# Amino acid replacements in an antibody Fv designed against ferredoxin

The target was a ferredoxin from Pseudomonadota.

Target sequence: MAKLIFKTSEGDKETVLNKGERVLAAAYKLGLDADGFGECGGNCVCSTCHVFVEKGLELFPESTPAEEDLLDTVFTYQENSRLACQLMLKEETDEVIIELPSA

Starting Fv sequence: VH: EVQLQQSGAELVRPGALVKLSCKASGFTYTAPIIHWVKQRPEQGLEWIGWINPGRGTTIYDPRFRGKASITADTSSNTAYLQLSSLTSEDAAVYYCATFSFFDTPATFYWGQGTTLTVSA VL: DIQMTQSPSSLFASLGGKVTITCKASQDVGNNIAWFQHKPGKGPRLLIHYASSLEPGIPSRFSGSGSGRDYSFSISNLEPEDIATYYCLQDVNGYTFGGGTKLEIK

Folding the sequences together gives this model.
């Protein structure tokens, strides 16, 4: 398991992320799905679950061509941009830090 | 306990319209994404589309545009599949399903299926 | 759209034997492959997700492997209850089922 911190415009929120869990699911547990975050429910046909992985990126699978195609459409893209629905924790760690894009 | 409960078997005439239902219960979060899948004998499984009940957003496989309409009622946690202009090719078992990535490990839940018969 | 090519379409095998079913994706799906068992009159049953992760309660005689575009599913020590149709599914971009494999046991 890992401590998962979401950095949002309204402050940090934290929860636990277990091995095999996805960051999108943790965001839903914290009520971060308001305003359309994660609209496609993890089907990777939208980019509404775009996040920045500030700490722990190596603990998640590499992006697929499908994810990369969606990220190419994101205005705020950075090198640590990922889709939260694709971030399934592969290994236990102490801490993962995710930043939500500002509106 | 998580369940997807589907409506009972339907016998309808060609050219008619039918509306099938799928009630979700036992989820710890609201408005799970609901998929609809068609299964004909010898044809395998065909994905029809899905709905995000909280937003009303739908996506359809191109083969089912004009045939299928997926809606939901969030107050009852029920998704619907409407099939129009029925032909013998629409006779099948229809499943609703959801992929719950909130479970550890992530799990698919399937309804029991609804048999649709189209009689001349 | 991602195409899933599943082989073979049907398969005959003996009790106690082993079978292997393959799925090839039209592009890299990053192990986002699930394998399902489907019997008439019941909803599909998830056996394996993420290419090789066995679902709780599924016997270890079921297995999955592969990477990139090429994935395999195997059943060892075949039992009569394994008579079913088996499907792969990619879940990285929408959902696409393979064509299915009917397994019959003599």
């Amino acid at each position: 398991m890992a401590k998962l911190i979401f950095k949002t415009s309204e402050g940090d929120k934290e929860t636990v992320l277990n091995k095999g869990e996805r960051v999108l699911a943790a965001a839903y547990k914290l009520g971060l799905d308001a305003d359309g975050f994660g609209e496609c429910g993890g089907n990777c046909v939208c980019s509404t679950c775009h996040v920045f992985v500030e700490k722990g990126l190596e603990l998640f699978p590499e992006s697929t061509p499908a994810e990369e195609d969606l990220l190419d459409t994101v205005f705020t893209y950075q090198e640590n941009s990922r889709l939260a629905c694709q971030l399934m924790l592969k290994e236990e760690t102490d801490e993962v830090i995710i930043e939500l894009p500002s509106a | 306990e998580v369940q997807l409960q589907q409506s009972g078997a339907e016998l309808v005439r060609p050219g008619a319209l039918v509306k099938l239902s799928c009630k979700a219960s036992g989820f710890t979060y609201t408005a799970p994404i609901i998929h609809w899948v068609k299964q004909r004998p010898e044809q395998g499984l065909e994905w029809i589309g899905w709905i995000n009940p909280g937003r009303g957003t739908t996506i359809y496989d191109p083969r089912f545009r004009g045939k299928a309409s997926i809606t939901a009622d969030t107050s009852s946690n029920t998704a619907y599949l409407q099939l129009s202009s029925l032909t013998s090719e629409d006779a099948a078992v229809y499943y609703c399903a959801t992929f719950s990535f909130f479970d550890t490990p992530a799990t698919f839940y399937w309804g029991q299926g609804t048999t649709l018969t189209v009689s001349a | 759209d991602i195409q899933m090519t599943q082989s073979p379409s049907s398969l005959f095998a003996s009790l106690g034997g082993k079978v292997t079913i393959t799925c090839k994706a039209s592009q890299d799906v990053g192990n986002n492959i699930a394998w399902f068992q489907h019997k008439p009159g019941k909803g599909p049953r998830l056996l394996i997700h993420y290419a090789s992760s066995l679902e709780p309660g599924i016997p270890s005689r079921f297995s999955g492997s592969g990477s990139g575009r090429d994935y395999s599913f195997s059943i060892s020590n075949l039992e009569p209850e394994d008579i079913a149709t088996y499907y792969c599914l990619q879940d990285v971009n929408g959902y696409t089922f393979g064509g299915g494999t009917k397994l019959e046991i003599k």

All structures and binding outcomes described here were predicted by computation, and none was measured.

## 1. Variant H:p.Trp50Lys

H:p.Trp50Lys was of interest because it impaired predicted binding relative to the starting design, the first template. (H: and L: mark the binder's heavy and light chains, each numbered sequentially; target residues have no prefix.) In CDR-H2, H:Trp50 had rested against Cys40 and Val45, whereas the lysine variant could not be placed reliably on the target. A flexible, charged side chain probably substituted poorly for a broad ring on this nonpolar patch.

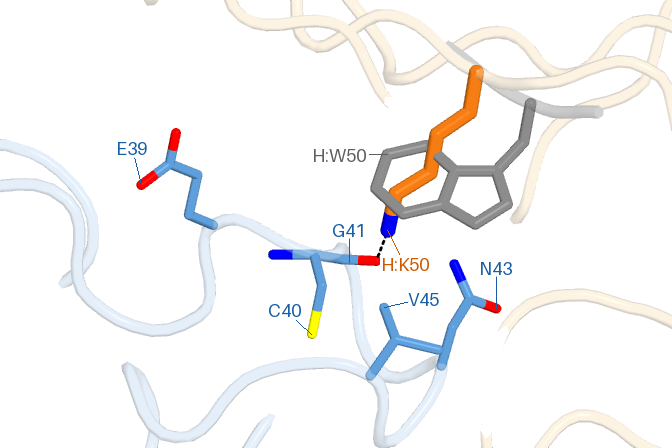
H:p.Trp50Lys is shown with the old side chain in gray, the new one in orange, and target residues including Cys40 and Val45 in blue. Throughout, dashed lines are the polar contacts of just the one model drawn; some don't hold up in repeat predictions, and the text doesn't count them.

## 2. Variant L:p.Gly30Glu

Grafting L:p.Gly30Glu onto the template loosened its predicted grip on the target. L:Gly30 in CDR-L1 had only grazed Thr64, and glutamate yielded no dependable model of the complex. So marginal a contact did not explain the loss, although the loop may have needed the small size or backbone freedom of glycine. The template was kept.

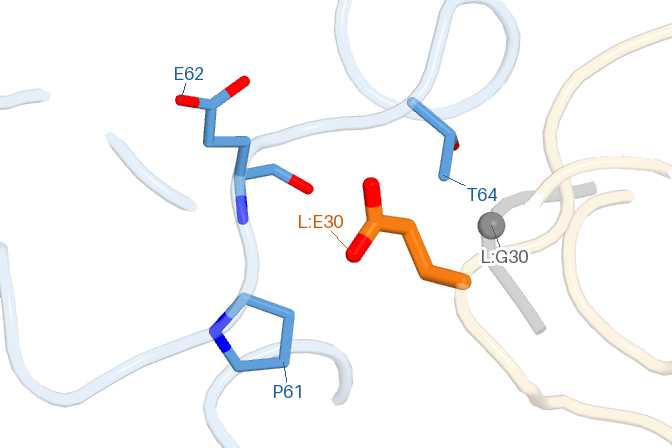
L:p.Gly30Glu is shown with target residues Pro61, Glu62 and Thr64.

## 3. Variant H:p.His35Trp with H:p.Phe102Val

When H:p.His35Trp and H:p.Phe102Val were introduced into the template, predicted binding declined. H:His35 had lightly touched Asn43, and H:Phe102 in CDR-H3 had lain against Ala25 and Tyr28. The variant's binding orientation was uncertain. Crowding by tryptophan or the shorter reach of valine could have been responsible, but the two were not separated, and neither was retained.

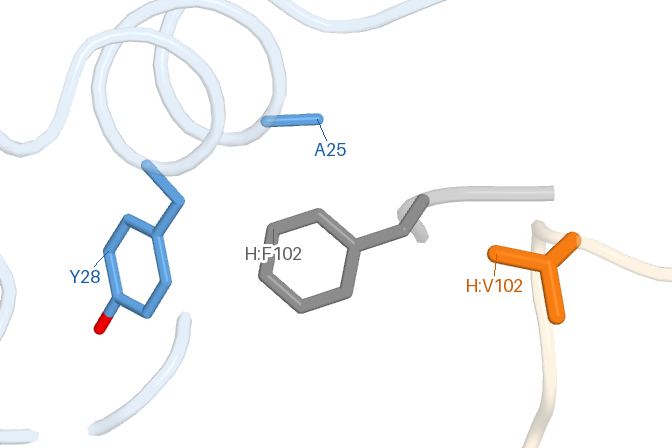
H:p.Phe102Val is superimposed on the template's pose, beside target residues Ala25 and Tyr28.

## 4. Variant H:p.Phe102Met with L:p.Asn93Gly

For the variant combining H:p.Phe102Met and L:p.Asn93Gly, the computed strength of binding grew greatly. H:Met102 preserved the packing against Ala25 and Tyr28. In CDR-L3, L:Asn93 had contacted Ala66, whereas L:Gly93 formed a backbone-to-backbone hydrogen bond with Asn43. The backbone of L:Gly94 also gained a hydrogen bond to Asn43, and L:Val92 shifted from Thr64 to Cys44.

Glycine may have let CDR-L3 settle against the target loop, although neither replacement could be credited alone. Both were carried forward in the new template.

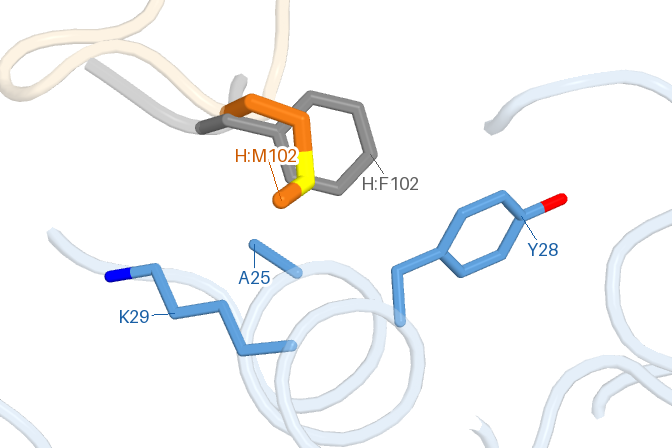
H:p.Phe102Met is shown with target residues Ala25, Tyr28 and Lys29.

## 5. Variant L:p.Tyr95Phe

The prediction for L:p.Tyr95Phe was that binding stayed essentially flat. Phenylalanine lay against Asn43 just as tyrosine had, suggesting that the hydroxyl group contributed little at this CDR-L3 position. The template retained tyrosine.

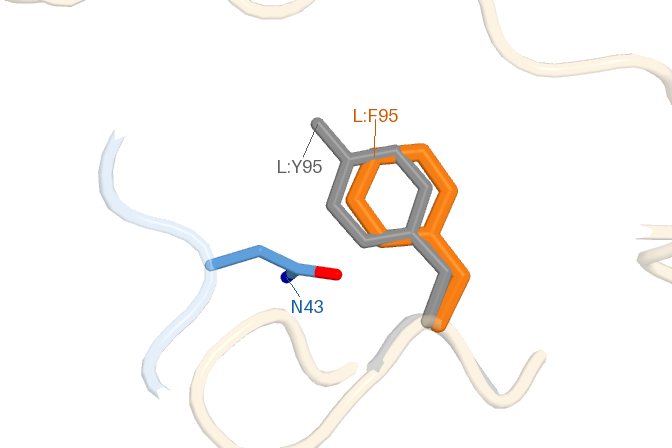
L:p.Tyr95Phe is shown beside target residue Asn43.

## 6. Variant H:p.Ile33Leu

H:p.Ile33Leu merited attention because it improved predicted binding. In the template, this CDR-H1 isoleucine had contacted Cys40 and Gly41, while leucine kept only the Cys40 contact. The contacts alone therefore did not explain the gain, though moving the side-chain branch away from the backbone may have eased the fit. This variant became the template.

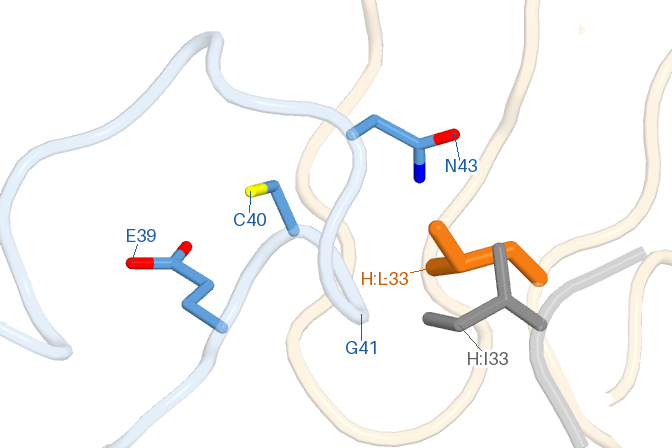
H:p.Ile33Leu is shown with target residues Glu39, Cys40, Gly41 and Asn43.

## 7. Variant H:p.Phe101Leu with L:p.Asn32Gly

Grafting H:p.Phe101Leu and L:p.Asn32Gly onto the template sharply loosened its modelled grip. H:Phe101 in CDR-H3 had only brushed Arg22, whereas leucine packed against Leu24, Tyr28 and Gly42. Glycine abolished the hydrogen bond from L:Asn32 in CDR-L1 to Arg22.

CDR-H1 gained contacts with Tyr28, Asp33 and Asn43, but H:Trp50 left Cys40, and H:Arg55 lost its hold on Gly36 and the Asp33 backbone. The new contacts apparently did not make up for those lost. The pair was discarded without either effect being isolated.

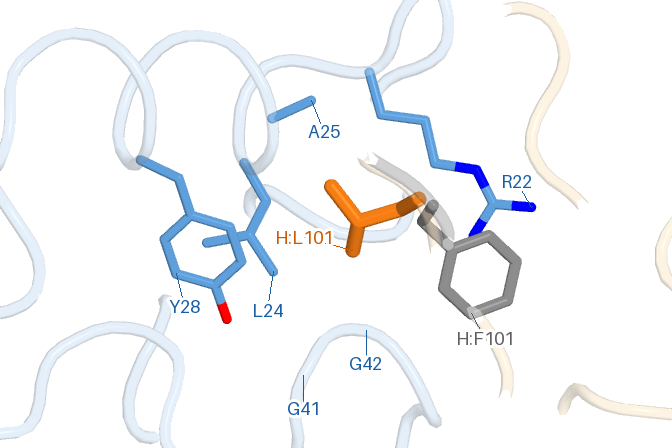
H:p.Phe101Leu is shown with target residues including Arg22, Leu24, Tyr28 and Gly42.

## 8. Variant H:p.Leu33Asn with L:p.Glu55Gln

When H:p.Leu33Asn and L:p.Glu55Gln were introduced, predicted binding held roughly steady. H:Asn33 exchanged packing against Cys40 for hydrogen bonds to the backbone of Glu39 and Cys40, while neither L:Glu55 nor L:Gln55 consistently reached the target. H:Phe101 gained packing against Leu24, Ala25 and Tyr28, but the hydrogen bonds from H:Arg55 to Asp33 and from L:Asn32 to Arg22 disappeared. Gains and losses may have cancelled, and the template was unchanged.

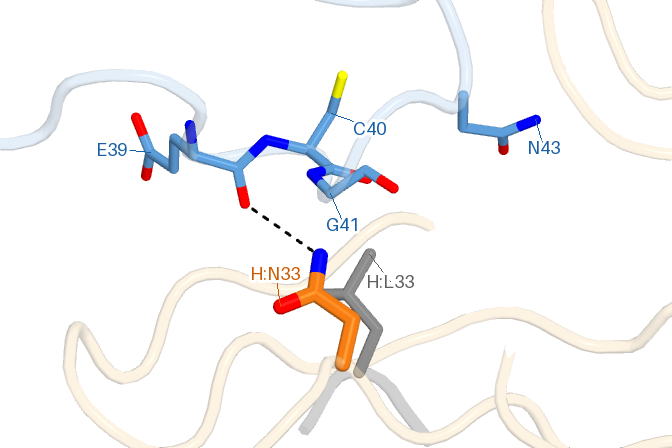
H:p.Leu33Asn is shown with target residues Glu39, Cys40, Gly41 and Asn43.

## 9. Variant H:p.Phe101Trp

For the H:p.Phe101Trp variant, the expected strength of binding shrank substantially. Phenylalanine had made glancing contact with Arg22, and tryptophan found no stable partner. Although H:Leu33 gained Gly41, H:Trp50 lost Val45, and both H:Asn52 and H:Arg55 lost contacts with Glu39. The larger ring may have shifted the Fv enough to disturb CDR-H2. Phenylalanine was retained.

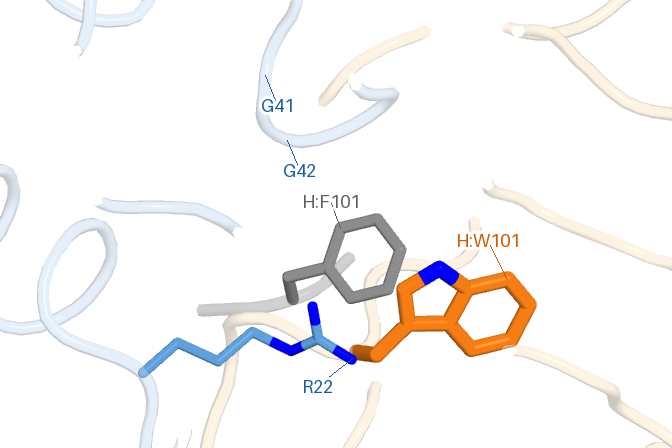
H:p.Phe101Trp is shown with target residues Arg22, Gly41 and Gly42.

## 10. Variant L:p.Tyr95Asn

The prediction for L:p.Tyr95Asn was that binding went down. A hydrogen bond to Asn43 took the place of ring packing against that residue. H:Leu33 and H:Phe101 gained packing, but H:Arg55 lost Glu39 and L:Asn32 lost its bond to Arg22. Since phenylalanine had been tolerated, an aromatic ring seemed more useful here than a small polar group. The replacement was not adopted.

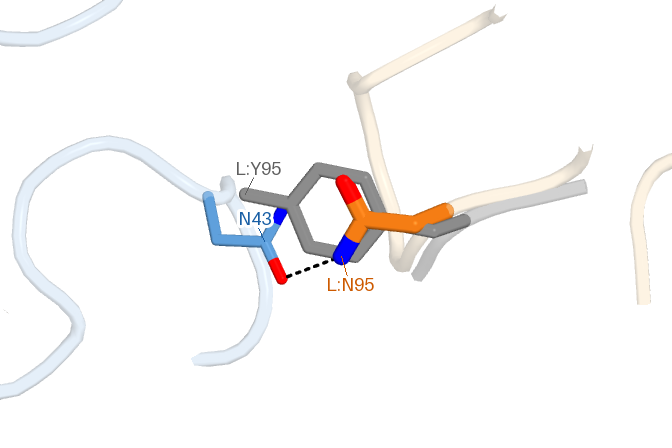
L:p.Tyr95Asn is shown beside target residue Asn43.

## 11. Variant L:p.Gly30Ala

L:p.Gly30Ala was of interest because it severely impaired predicted binding. Alanine grazed Thr64 as glycine had, and H:Arg55 lost its contact with Gly36, differences that hardly explained so large an effect. Together with the glutamate result, this suggested that CDR-L1 needed a conformation or a close approach that favored glycine, which stayed in the template.

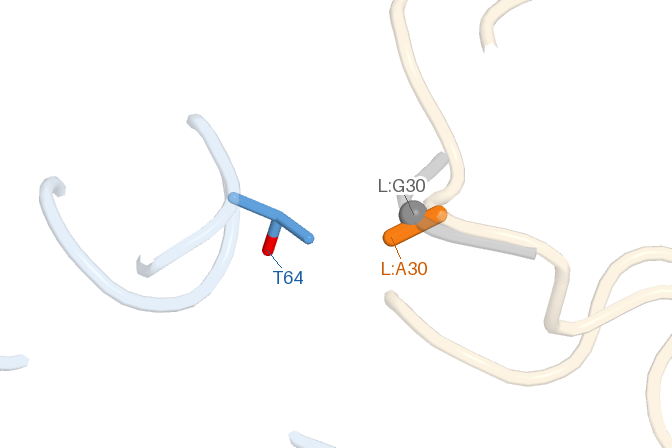
L:p.Gly30Ala is shown beside target residue Thr64.

## 12. Variant H:p.Trp50Tyr with H:p.Phe99Tyr and L:p.Val92Trp

Grafting H:p.Trp50Tyr, H:p.Phe99Tyr and L:p.Val92Trp onto the template greatly weakened its predicted grip. H:Trp50 had covered Cys40 and Val45, L:Val92 had contacted Cys44, and H:Phe99 in CDR-H3 had lacked a consistent target contact. No reliable arrangement emerged for the variant. Reduced coverage of Cys40 or crowding near Cys44 was plausible, but the cause remained unresolved. All three replacements were dropped.

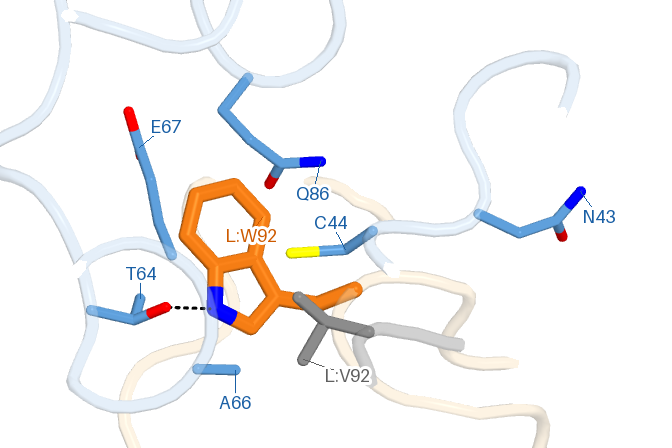
L:p.Val92Trp is shown with target residues including Asn43, Cys44, Thr64 and Gln86.

## 13. Variant H:p.Trp50Phe with H:p.Met102Arg and L:p.Val92Tyr

When H:p.Trp50Phe, H:p.Met102Arg and L:p.Val92Tyr were introduced, computed binding declined steeply. In the template, H:Trp50 had packed against Cys40 and Val45, H:Met102 against Ala25, and L:Val92 against Cys44. The variant could not be positioned with confidence. A smaller ring, a new charge or added bulk could each have disrupted these largely nonpolar contacts. The template was kept.

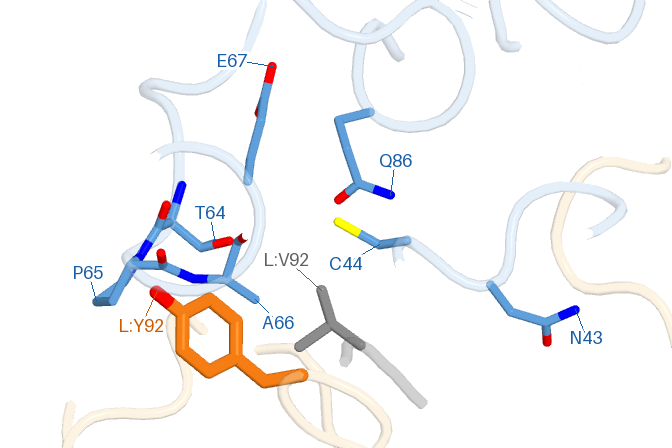
L:p.Val92Tyr is superimposed on the template's pose, near target residues including Cys44, Thr64 and Ala66.

## 14. Variant L:p.Val92Asp

For the L:p.Val92Asp variant, the predicted strength of binding shrank drastically. Valine had rested against Cys44, whereas aspartate left the complex without a well-defined geometry. This single replacement showed that the position was sensitive in its own right, probably because burying a carboxylate in place of a nonpolar group is costly. Valine was retained.

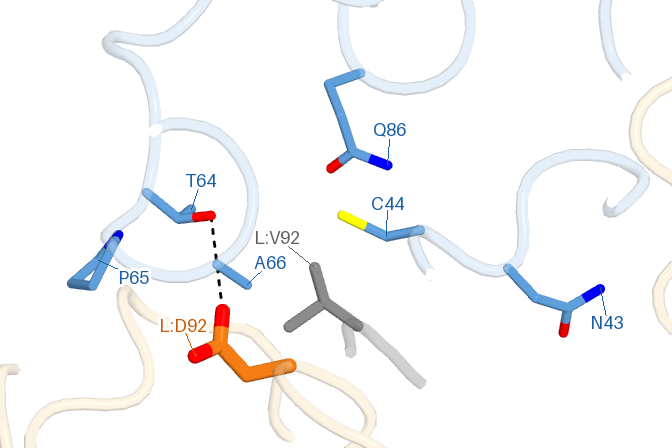
L:p.Val92Asp is shown with target residues including Asn43, Cys44, Thr64 and Gln86.

## 15. Variant H:p.Asn52Arg with H:p.Thr57Asn and L:p.Asp28His

The prediction for H:p.Asn52Arg, H:p.Thr57Asn and L:p.Asp28His together was that binding went down. H:Arg52 gave up asparagine's hydrogen bond to the Glu39 backbone, instead packing against Tyr28 and bonding to it and to the Gly38 backbone. H:Asn57 only skimmed Glu39, where threonine had both packed and hydrogen-bonded. L:His28 preserved the contact with Pro65.

H:Arg55 also lost Glu39, and H:Trp50 lost Val45. The withdrawal of CDR-H2 from Glu39 was a likely cause, though no single replacement could be blamed. None was carried forward.

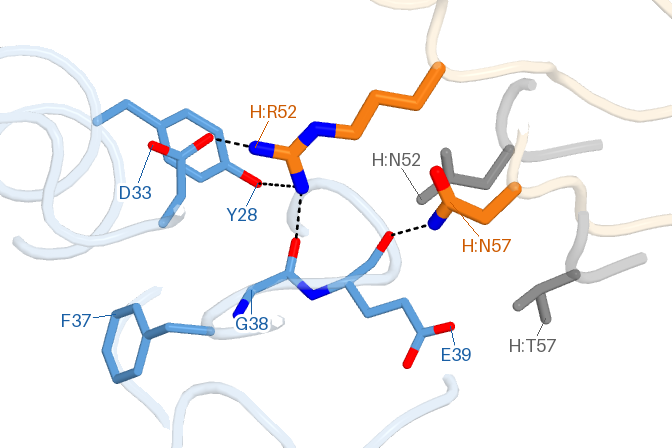
H:p.Asn52Arg and H:p.Thr57Asn are shown with target residues including Tyr28, Gly38 and Glu39.

## 16. Variant H:p.Asn52Gly

H:p.Asn52Gly merited attention because it greatly impaired predicted binding. The hydrogen bond to the Glu39 backbone vanished, and glycine made no lasting contact. H:Arg55 lost Asp33 and Gly36, and L:Asn32 lost Arg22, while H:Phe101 gained packing against Leu24, Ala25 and Tyr28. Asparagine probably helped to hold CDR-H2 in register with the target loop, and it remained in the template.

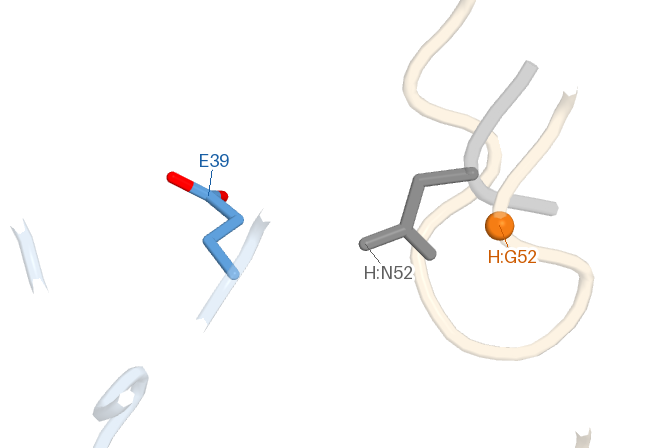
H:p.Asn52Gly is shown beside target residue Glu39.

## 17. Variant H:p.Thr104Val with L:p.Val29Ile and L:p.Ser53Met

Grafting H:p.Thr104Val, L:p.Val29Ile and L:p.Ser53Met onto the template improved its predicted grip. H:Thr104 in CDR-H3 had scarcely reached Glu21, whereas valine packed against Gly20. In CDR-L2, L:Met53 brushed Gly20, where serine had made no regular contact. L:Ile29 grazed Thr64 as valine had, and H:Trp50 lost Val45.

Added nonpolar surface around Gly20 may have helped, but the individual contributions were unknown. All three replacements entered the template.

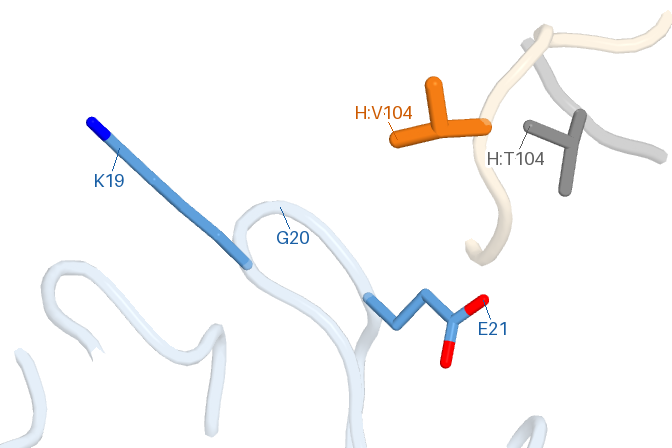
H:p.Thr104Val is shown with target residues Lys19, Gly20 and Glu21.

## 18. Variant L:p.Gly94Leu

When L:p.Gly94Leu was introduced into the template, predicted binding declined. Leucine reached Val45, but the backbone hydrogen bonds to Asn43 from this position and from L:Asp91 were lost. The side chain probably distorted or displaced CDR-L3, at a cost that the new packing did not repay. Glycine was retained.

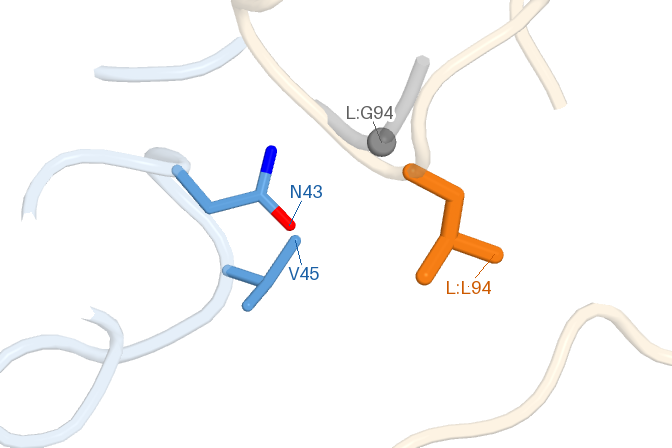
L:p.Gly94Leu is shown with target residues Asn43 and Val45.

## Final design and predicted preferences of the target

Variant 17 was the best design overall, with much stronger predicted binding than the starting Fv. It carried H:p.Ile33Leu, H:p.Phe102Met, H:p.Thr104Val, L:p.Val29Ile, L:p.Ser53Met and L:p.Asn93Gly, and its interface was modelled with confidence.

Final Fv sequence: VH: EVQLQQSGAELVRPGALVKLSCKASGFTYTAPLIHWVKQRPEQGLEWIGWINPGRGTTIYDPRFRGKASITADTSSNTAYLQLSSLTSEDAAVYYCATFSFMDVPATFYWGQGTTLTVSA VL: DIQMTQSPSSLFASLGGKVTITCKASQDIGNNIAWFQHKPGKGPRLLIHYASMLEPGIPSRFSGSGSGRDYSFSISNLEPEDIATYYCLQDVGGYTFGGGTKLEIK

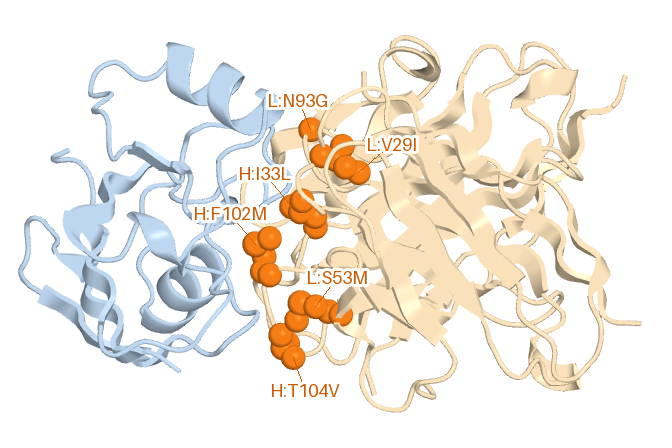
The whole final complex is shown with the target in pale blue, the binder in pale orange, and side chains that differ from the start as orange spheres.

The predictions favored a close fit around the target loop from Glu39 to Cys44. In CDR-L3, the backbones of L:Asp91, L:Gly93 and L:Gly94 hydrogen-bonded to Asn43, supported by an aromatic ring at L:95 and the compact, nonpolar L:Val92 against Cys44. In the heavy chain, the short polar side chains of H:Asn52 and H:Thr57 bonded to Glu39, while H:Arg55 reached the backbone of Asp33 and Ala34. Cys40 was covered by H:Trp50 and H:Leu33, although asparagine at H:33 was tolerated in a paired variant.

Around this core, the favored design placed the flexible, nonpolar H:Met102 against Arg22, Leu24, Gly42 and Cys85, and H:Val104 against Gly20. L:Asn32 and the H:Met102 backbone hydrogen-bonded to Arg22, and H:Asp103 formed a salt bridge with Lys29 despite lying near the like-charged Glu21. L:Asp28 and L:Tyr50 contacted Pro65 and Met88, respectively.

The predictions argued against lysine at H:50, aspartate at L:92, removal of the H:Asn52 side chain or the L:95 ring, enlargement of H:Phe101, and replacement of the glycines at L:30 and L:94. Extra packing was generally not favored when it came at the expense of the existing hydrogen bonds to Arg22, Glu39 or Asn43.